# A helical minibinder on the surface of a Microcystis FHA domain

The surface covered by this binder lay across strands and loops of an FHA domain-containing protein from Microcystis. It joined a largely nonpolar patch of leucine, proline and tyrosine to a more polar stretch bearing arginine, serine, threonine and asparagine. The binder was a helical miniprotein of 86 residues.

Target sequence: MITLTLLHPSQATPLQHWQFDNDQSTILVGRALDNHVVLYSAVVSRRHIEIRHNDQGDWELENLGTNGTFVNGKPIEKTAVVDGMVVRFATSGPQIQIRLIDEDEQPKLILKPLEALLADDRIQPEKDTIAS

Starting binder sequence: SREEELENPSGLSDEELIFRALAIAGSEEEADEILKEMARSMKTEEAFERAFKEFIRKAGKGLSEAEKEQMFYFLKADFKAALAAQ

Folding the sequences together gives this model.
């Protein structure tokens, strides 16, 4: 199982996570809405990285983004996924931590609620509200 | 009016510019130009925050809290960079 965790831009605390089973052949990450992981940042390419199994069955990450993909401040084009690695999209863009977690061990992420910046109430009325 | 047209060549409202930056922009170059237009139109972080609230009110149906937080934090960072560059 592979878990991708989006980190807060200034605090590096978890905001959101995605989990994929080993039978997932390819994980697409980018700004386009049809990626498996959608990042809402203007500096992220529509298709920014691809994560897939290599010939040995290990997870491998490839950069597709024009602004680049960075690990430990260094640009990468293709690299093996290492448990706990942090990937930055563009030089100043989002960061994702990648975990390779056994099925019996799934850390629980506690997502912070939307801050008061956007409203005290629910920001997203449900389907029972008027459609506009 | 002529000055507004020069600053906002697309004629879009501030919340529509946000929508274009996140959902419609087809390239990183197009997104960069939209961010520049946002900076010229909104001018301040406070105006951006008001426009973002309106964007969420109009287009936020179906978005999770995590998605709204992601959009806010990362687009605000993009906006601040564009604002500083003008």
């Amino acid at each position: 199982m592979i878990t991708l965790t989006l980190l807060h831009p200034s605090q590096a605390t978890p905001l959101q996570h995605w989990q994929f089973d080993n039978d997932q052949s390819t994980i697409l990450v980018g700004r386009a809405l049809d990626n498996h992981v959608v990042l809402y940042s203007a500096v992220v390419s529509r298709r920014h990285i691809e994560i897939r199994h290599n010939d040995q069955g290990d997870w491998e990450l490839e950069n597709l983004g024009t602004n680049g993909t960075f690990v430990n401040g260094k640009p990468i084009e293709k690299t093996a996924v290492v448990d706990g690695m942090v990937v930055r999209f563009a030089t100043s863009g989002p960061q994702i931590q990648i975990r390779l977690i056994d099925e019996d061990e799934q850390p629980k992420l506690i997502l912070k609620p939307l801050e008061a910046l956007l409203a005290d109430d629910r920001i997203q009325p449900e389907k029972d509200t008027i459609a506009s | 009016s002529r000055e507004e047209e020069l600053e906002n060549p697309s004629g879009l409202s501030d919340e529509e510019l946000i929508f274009r930056a996140l959902a419609i922009a087809g390239s990183e170059e197009e997104a960069d130009e939209i961010l520049k237009e946002m900076a010229r139109s909104m001018k301040t972080e406070e105006a951006f925050e008001r426009a973002f609230k309106e964007f969420i009110r109009k287009a936020g149906k179906g978005l999770s809290e995590a998605e709204k937080e992601q959009m806010f934090y990362f687009l605000k960072a993009d906006f601040k960079a564009a604002l500083a560059a003008q």

At the start, the binder's fifth helix lay against target Leu6, Pro9, Leu15 and Tyr40, while its third helix reached target Ala42, Ser45, Thr66 and Asn67. Each variant was compared with the incumbent, the best design up to that point. All structures and outcomes described here were computed predictions about the interface, and none was measured.

## 1. I56F and Y73F

Binder Ile56, in helix 4, grazed target Ile123, and binder Tyr73, in helix 5, rested on target His8 and Pro9. With both changed to phenylalanine, the variant was predicted to bind worse and was set aside. It could not be placed reliably on the target, so the cost could not be assigned to either the added ring or the lost hydroxyl.

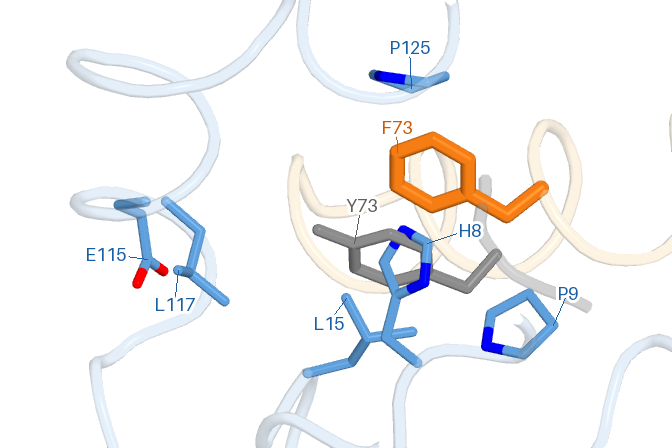
Y73F, with the old side chain in gray, the new one in orange, and target residues including His8, Pro9 and Leu15 in blue. Dashes in these pictures mark polar contacts in a single prediction; some don't hold up in repeat predictions, and the text doesn't count them.

## 2. E65M

Binder Glu65, in helix 5, lay against target Leu114. Methionine in its place left predicted binding about the same, and the incumbent stayed. In a shifted pose, the new side chain touched target Leu114, Glu115 and Leu118, and binder Phe72 and Tyr73 gained contacts nearby. Extra packing against this C-terminal segment of the target apparently counted for little.

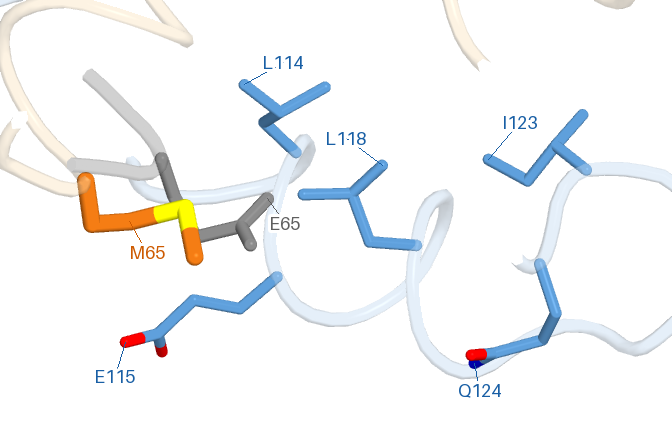
E65M beside target Leu114, Glu115 and Leu118.

## 3. G60Y and Y73F

This variant placed tyrosine at binder Gly60, a loop residue without a lasting target contact, and again removed the hydroxyl of binder Tyr73 beside target His8 and Pro9. Predicted binding was essentially unchanged, and neither substitution was kept. The pose moved, with Tyr60 brushing target Leu33 and Phe73 adding target Leu15 to its contacts. The hydroxyl thus seemed dispensable, which cast suspicion on I56F in variant 1 without isolating it.

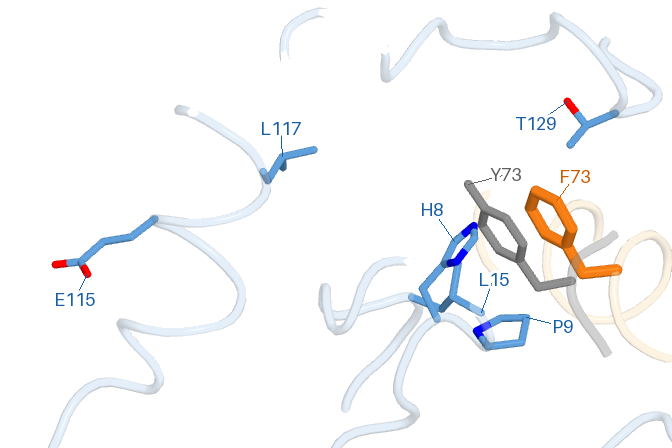
Y73F with target His8, Pro9 and Leu15.

## 4. E28T and G60Q

Binder Glu28, in helix 3, was hydrogen-bonded to and packed against target Ser45, Thr66 and Asn67. It became threonine, while the noncontacting binder Gly60 became glutamine. The variant was predicted to bind about as well as the incumbent and was not adopted. A shorter side chain might have been expected to forfeit those bonds, but without a dependable pose the tolerance went unexplained.

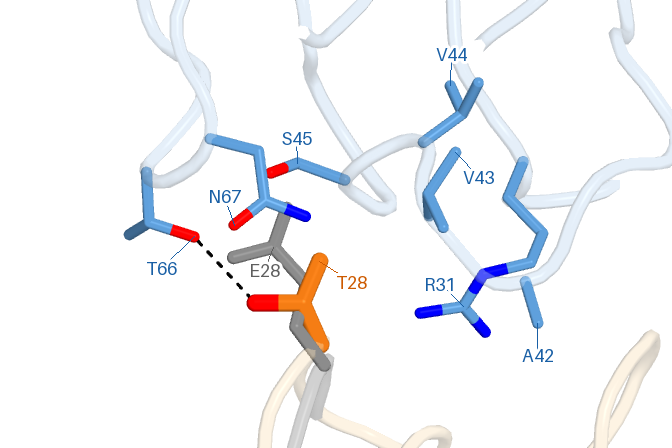
E28T near target Arg31, Ser45, Thr66 and Asn67.

## 5. E67K

This substitution reversed the charge of binder Glu67, a helix 5 residue lying on target Tyr40. Predicted binding worsened, and glutamate was retained. No trustworthy model of the complex emerged, although the single change suggested that a positive charge suited this position less well than a negative one.

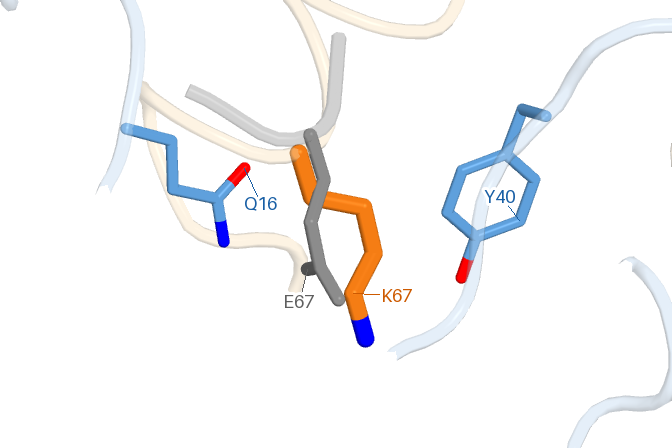
E67K with target Gln16 and Tyr40.

## 6. K68D and D78Y

In binder helix 5, Lys68 touched target Leu114, and Asp78 made a hydrogen bond to the backbone of target Ala42. Changing them to aspartate and tyrosine, respectively, gave a variant predicted to bind worse, which was dropped. Its pose was uncertain. A bulky ring would plausibly fail to reproduce the close backbone bond of a small carboxylate, but the charge reversal at position 68 could also have been responsible.

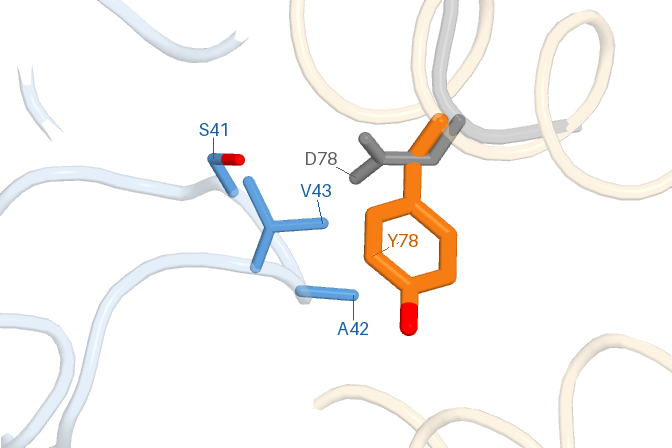
D78Y, laid onto the earlier design's pose, with target Ser41, Ala42 and Val43.

## 7. L22F and F52R

Binder Leu22, in helix 2, met target Tyr40, and binder Phe52, in helix 4, met target Leu118. The variant carrying phenylalanine and arginine at these positions was predicted to bind worse, leaving the starting design in place. No reliable arrangement was obtained. Crowding at position 22 and a charge introduced at a nonpolar site were both possible causes.

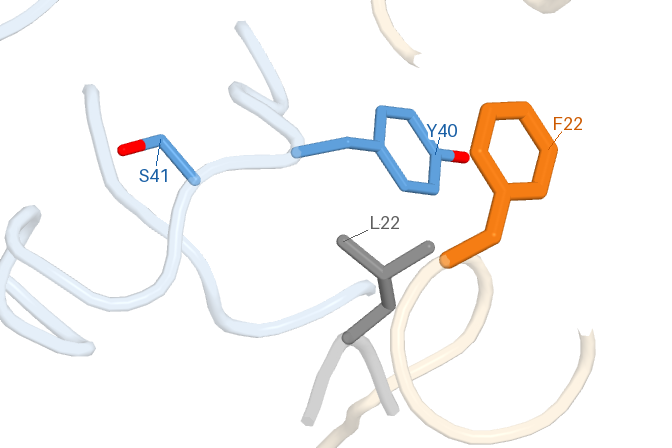
L22F beside target Tyr40 and Ser41.

## 8. Y73W and F74L

Adjacent rings in binder helix 5 were changed together. Tyr73, on target His8 and Pro9, became tryptophan, and Phe74, on target Leu6, Pro9, Leu15 and Pro94, became leucine. This variant was predicted to bind far better and became the incumbent.

The binder settled into a different pose. Trp73 covered target His8, Pro9, Leu15 and Leu117, while Leu74 kept target Leu6 and Pro94 and now met Leu39, Tyr40 and Ser41. Binder Glu69 gained a hydrogen bond to the backbone of target Lys112, binder Asp78 reached target Ser41, and binder Gln70 left target Leu39. The smaller, branched leucine may have fitted better beside the target's Tyr40 loop while the indole covered the neighboring patch, but this comparison could not divide the credit.

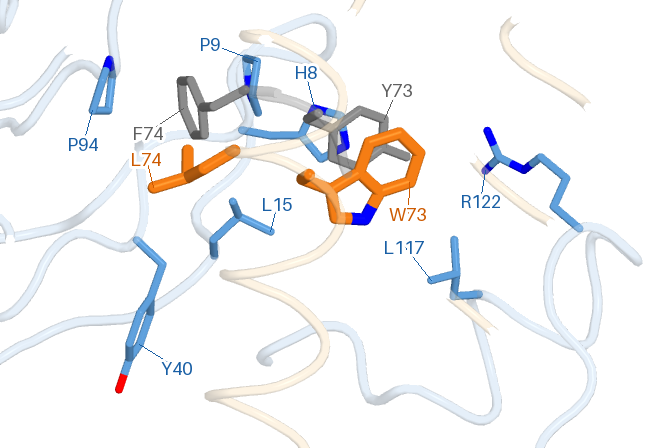
Y73W and F74L among target His8, Pro9, Leu15, Tyr40 and Pro94.

## 9. I24K

Binder Ile24, in helix 2, had no persistent partner on the target. Lysine there made no appreciable difference to predicted binding and was not kept. It too stayed clear of the target. As the pose shifted, binder Leu22 left target Tyr40 and binder Glu69 lost its hold on target Lys112, suggesting that these contacts were not essential.

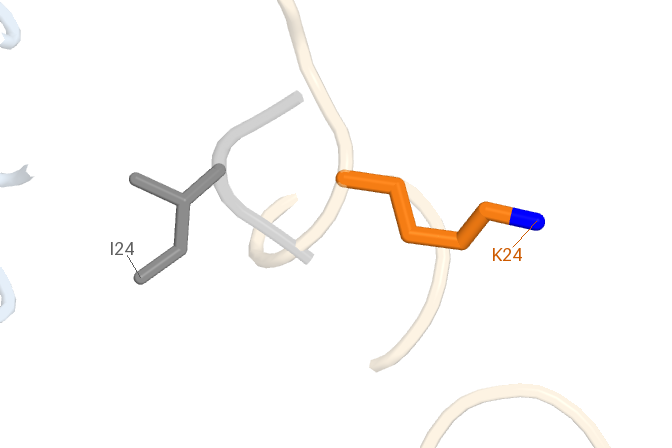
I24K, with the old binder laid onto the new pose and no target residue near enough to draw.

## 10. A23I

Binder Ala23, also in helix 2, likewise lacked a stable target contact. With isoleucine there, the design was predicted to bind better, and the substitution was carried forward. Ile23 only skimmed target Leu33 and Arg46, but the pose changed: binder Leu22 reached target Ser41, and binder Glu28 bonded to the backbone of target Thr66. Contacts with target Lys112 and Leu117 were lost. The larger nonpolar side chain may have helped mainly by reseating the binder against the loops.

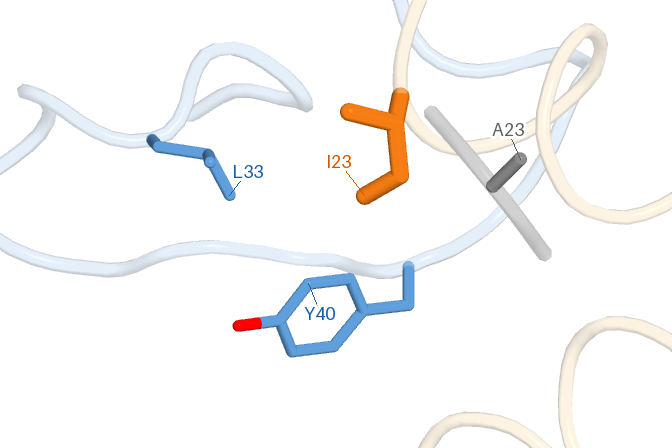
A23I with target Leu33 and Tyr40.

## 11. I18F and W73Y

Phenylalanine replaced binder Ile18, a helix 2 residue with no regular target contact, and tyrosine replaced binder Trp73, which lay on target His8, Pro9 and Leu15. Predicted binding was far worse, and the incumbent stood. Tyr73 kept the same partners, and Phe18 remained off the target. In the altered pose, binder Leu22 left target Ser41 and binder Glu28 lost a hydrogen bond to target Thr66, although helix 5 gained contacts with target Gln16 and Leu39. The ring at position 18 may have disturbed the binder's own packing.

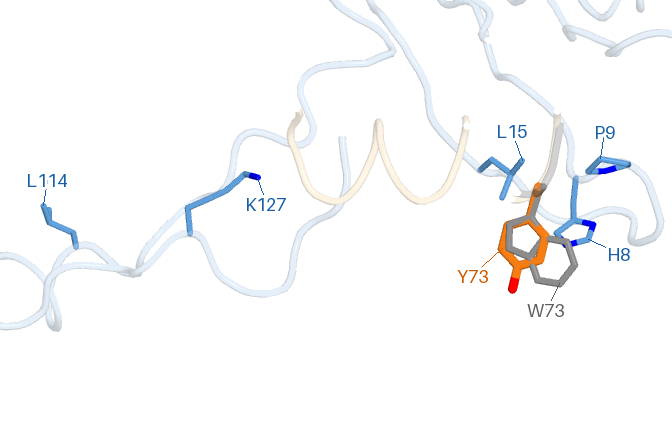
W73Y beside target His8, Pro9 and Leu15.

## 12. E45R and M71Y

Binder Glu45, in helix 4, made no consistent contact, whereas binder Met71, in helix 5, leaned on target Tyr40. Arginine and tyrosine at these positions were together predicted to make binding far worse and were discarded. The complex could not be modelled with confidence. A rigid ring may have fitted poorly where flexible methionine had met the target, though the charge reversal could not be excluded.

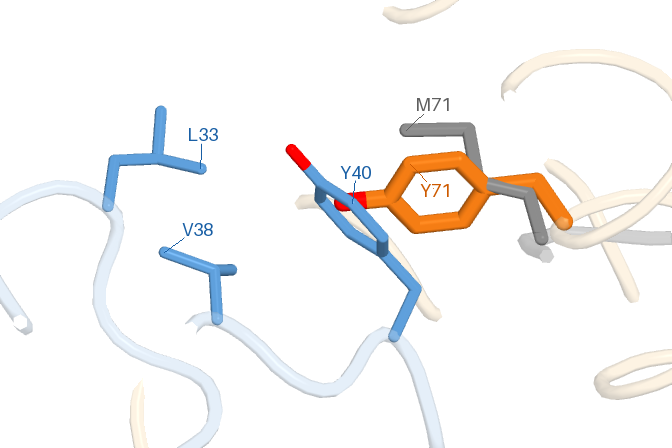
M71Y, laid onto the earlier design's pose, with target Leu33, Val38 and Tyr40.

## 13. W73Y

Here binder Trp73, on target His8, Pro9 and Leu15, was returned to tyrosine with no accompanying change. The variant was predicted to bind about equally well, so tryptophan remained. Tyr73 held those contacts and added target Leu117, while binder Leu74 gained target Leu39.

Either ring evidently served. This implicated I18F in the loss seen in variant 11, at least alongside Tyr73. It also suggested that F74L had supplied much of the gain in variant 8, although the background had since changed.

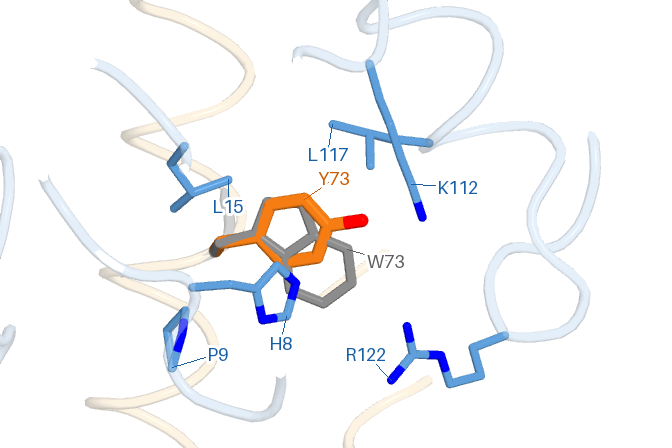
W73Y, with the old binder laid onto the new pose, near target His8, Pro9, Leu15 and Leu117.

## 14. L22W

Binder Leu22, which sat against target Tyr40 and Ser41, was enlarged to tryptophan. The variant was predicted to bind far worse and was rejected. Trp22 retained only target Tyr40, and binder Glu28 lost its hydrogen bonds to target Thr66. The indole was probably too bulky to let this part of the binder sit properly, a reading consistent with the phenylalanine in variant 7.

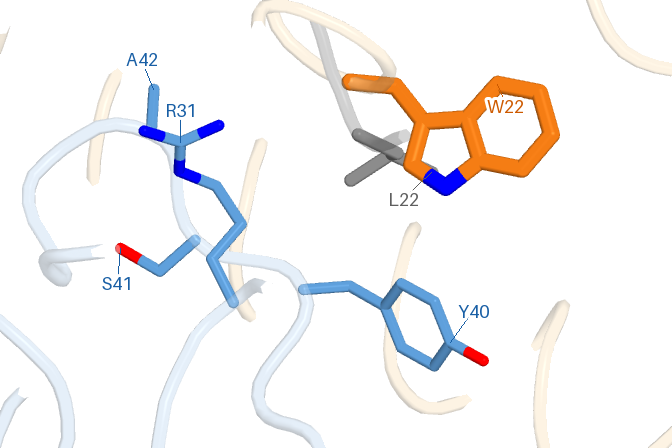
L22W among target Arg31, Tyr40, Ser41 and Ala42.

## 15. L35K

Binder Leu35, in helix 3, rested on target Ala42. Substituting lysine improved predicted binding and gave a new incumbent. Lys35 still touched target Ala42, presumably through its hydrocarbon stem. Binder Leu22 exchanged target Tyr40 and Ser41 for Ala42 and made a hydrogen bond from its backbone to target Arg31. Binder Ile23 moved onto target Tyr40, while binder Glu28 ceased packing against target Asn67.

Lysine can combine nonpolar contact with a solvated tip, which may have suited this site. No salt bridge appeared, so the benefit may instead have come through the rearrangement of helix 2 contacts.

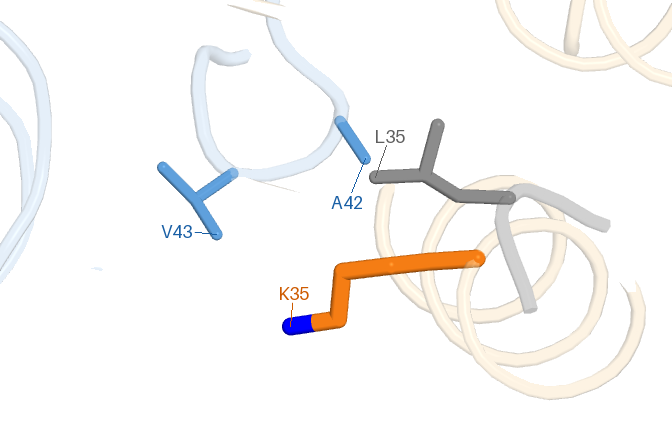
L35K beside target Ala42 and Val43.

## 16. R2N and E3D

In binder helix 1, Arg2 lightly touched target Leu33, Val38 and Tyr40, and Glu3 lay on target Leu33. Shortening them to asparagine and aspartate left predicted binding much as before, and neither change was retained. The pose shifted and neither new residue maintained a contact, so this end of the binder seemed to contribute little.

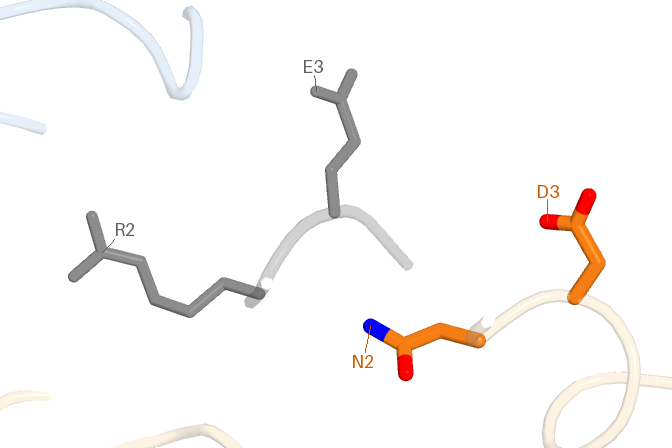
R2N and E3D, with the old binder laid onto the new pose and no target residue within drawing range.

## 17. S27D and L75I

Binder Ser27, in a loop, made glancing contact with target Arg31, as binder Leu75, in helix 5, did with target Tyr40. Changed to aspartate and isoleucine, they gave a variant predicted to bind far worse, and the incumbent was kept. Both contacts remained marginal, but the pose moved. Binder Leu22 lost target Arg31 and Ala42 and returned to Tyr40, while binder Ile23 slid from target Tyr40 to Leu33. This undid much of the arrangement seen in variant 15 and may have explained the loss, though neither substitution was tested alone.

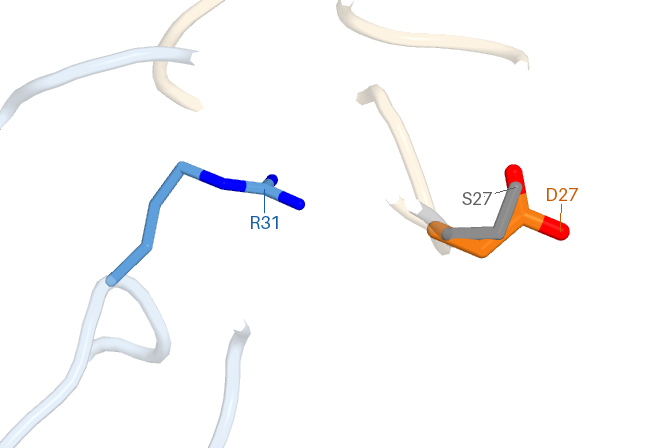
S27D, with the old binder laid onto the new pose, beside target Arg31.

## The resulting design and the target's preferences

The best design overall was variant 15, which carried A23I, L35K, Y73W and F74L. It was predicted to bind far better than the start, and its interface was modelled with confidence.

Final binder sequence: SREEELENPSGLSDEELIFRALIIAGSEEEADEIKKEMARSMKTEEAFERAFKEFIRKAGKGLSEAEKEQMFWLLKADFKAALAAQ

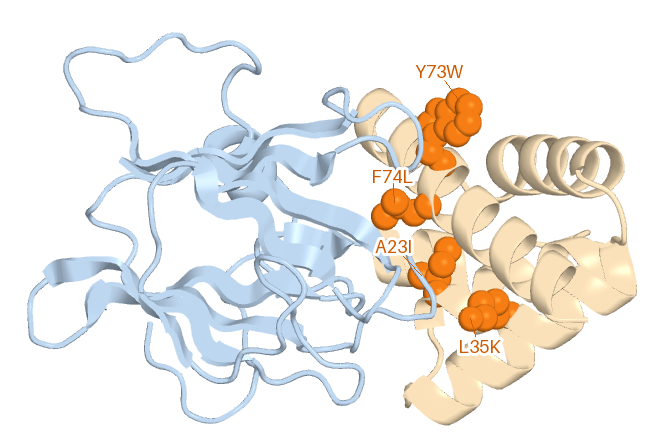
The whole final complex, with the target in pale blue, the binder in pale orange and the side chains that differ from the start as orange spheres.

The predictions favored an interface built around binder helix 5. Position 73 suited an aromatic ring, tryptophan or tyrosine, over target His8, Pro9 and Leu15. Position 74 appeared to prefer leucine, set among target Leu39, Tyr40, Ser41 and Pro94. Around them, binder Met71 offered a flexible nonpolar chain to target Tyr40, binder Gln70 bonded to target Gln16 and the backbone of Val38 and Tyr40, and binder Asp78 bonded to target Ser41 and Ala42.

Along the target's loops, the predictions favored medium-sized aliphatic residues at binder positions 22 and 23, whose backbone joined that of binder Ala25 in bonding to target Arg31. They also favored lysine over leucine at binder position 35, beside target Ala42. Binder Glu28 bonded to target Ser45, although it was not shown to be indispensable.

They disfavored large aromatic rings at binder positions 18 and 22 and lysine at position 67. M71Y, D78Y and S27D also warranted caution, though each lost ground only as part of a pair. Contacts with the target's C-terminal segment or from the binder's first helix seemed to offer little, and the predicted gains accompanied changes in fit around the target surface from Tyr40 to Ala42.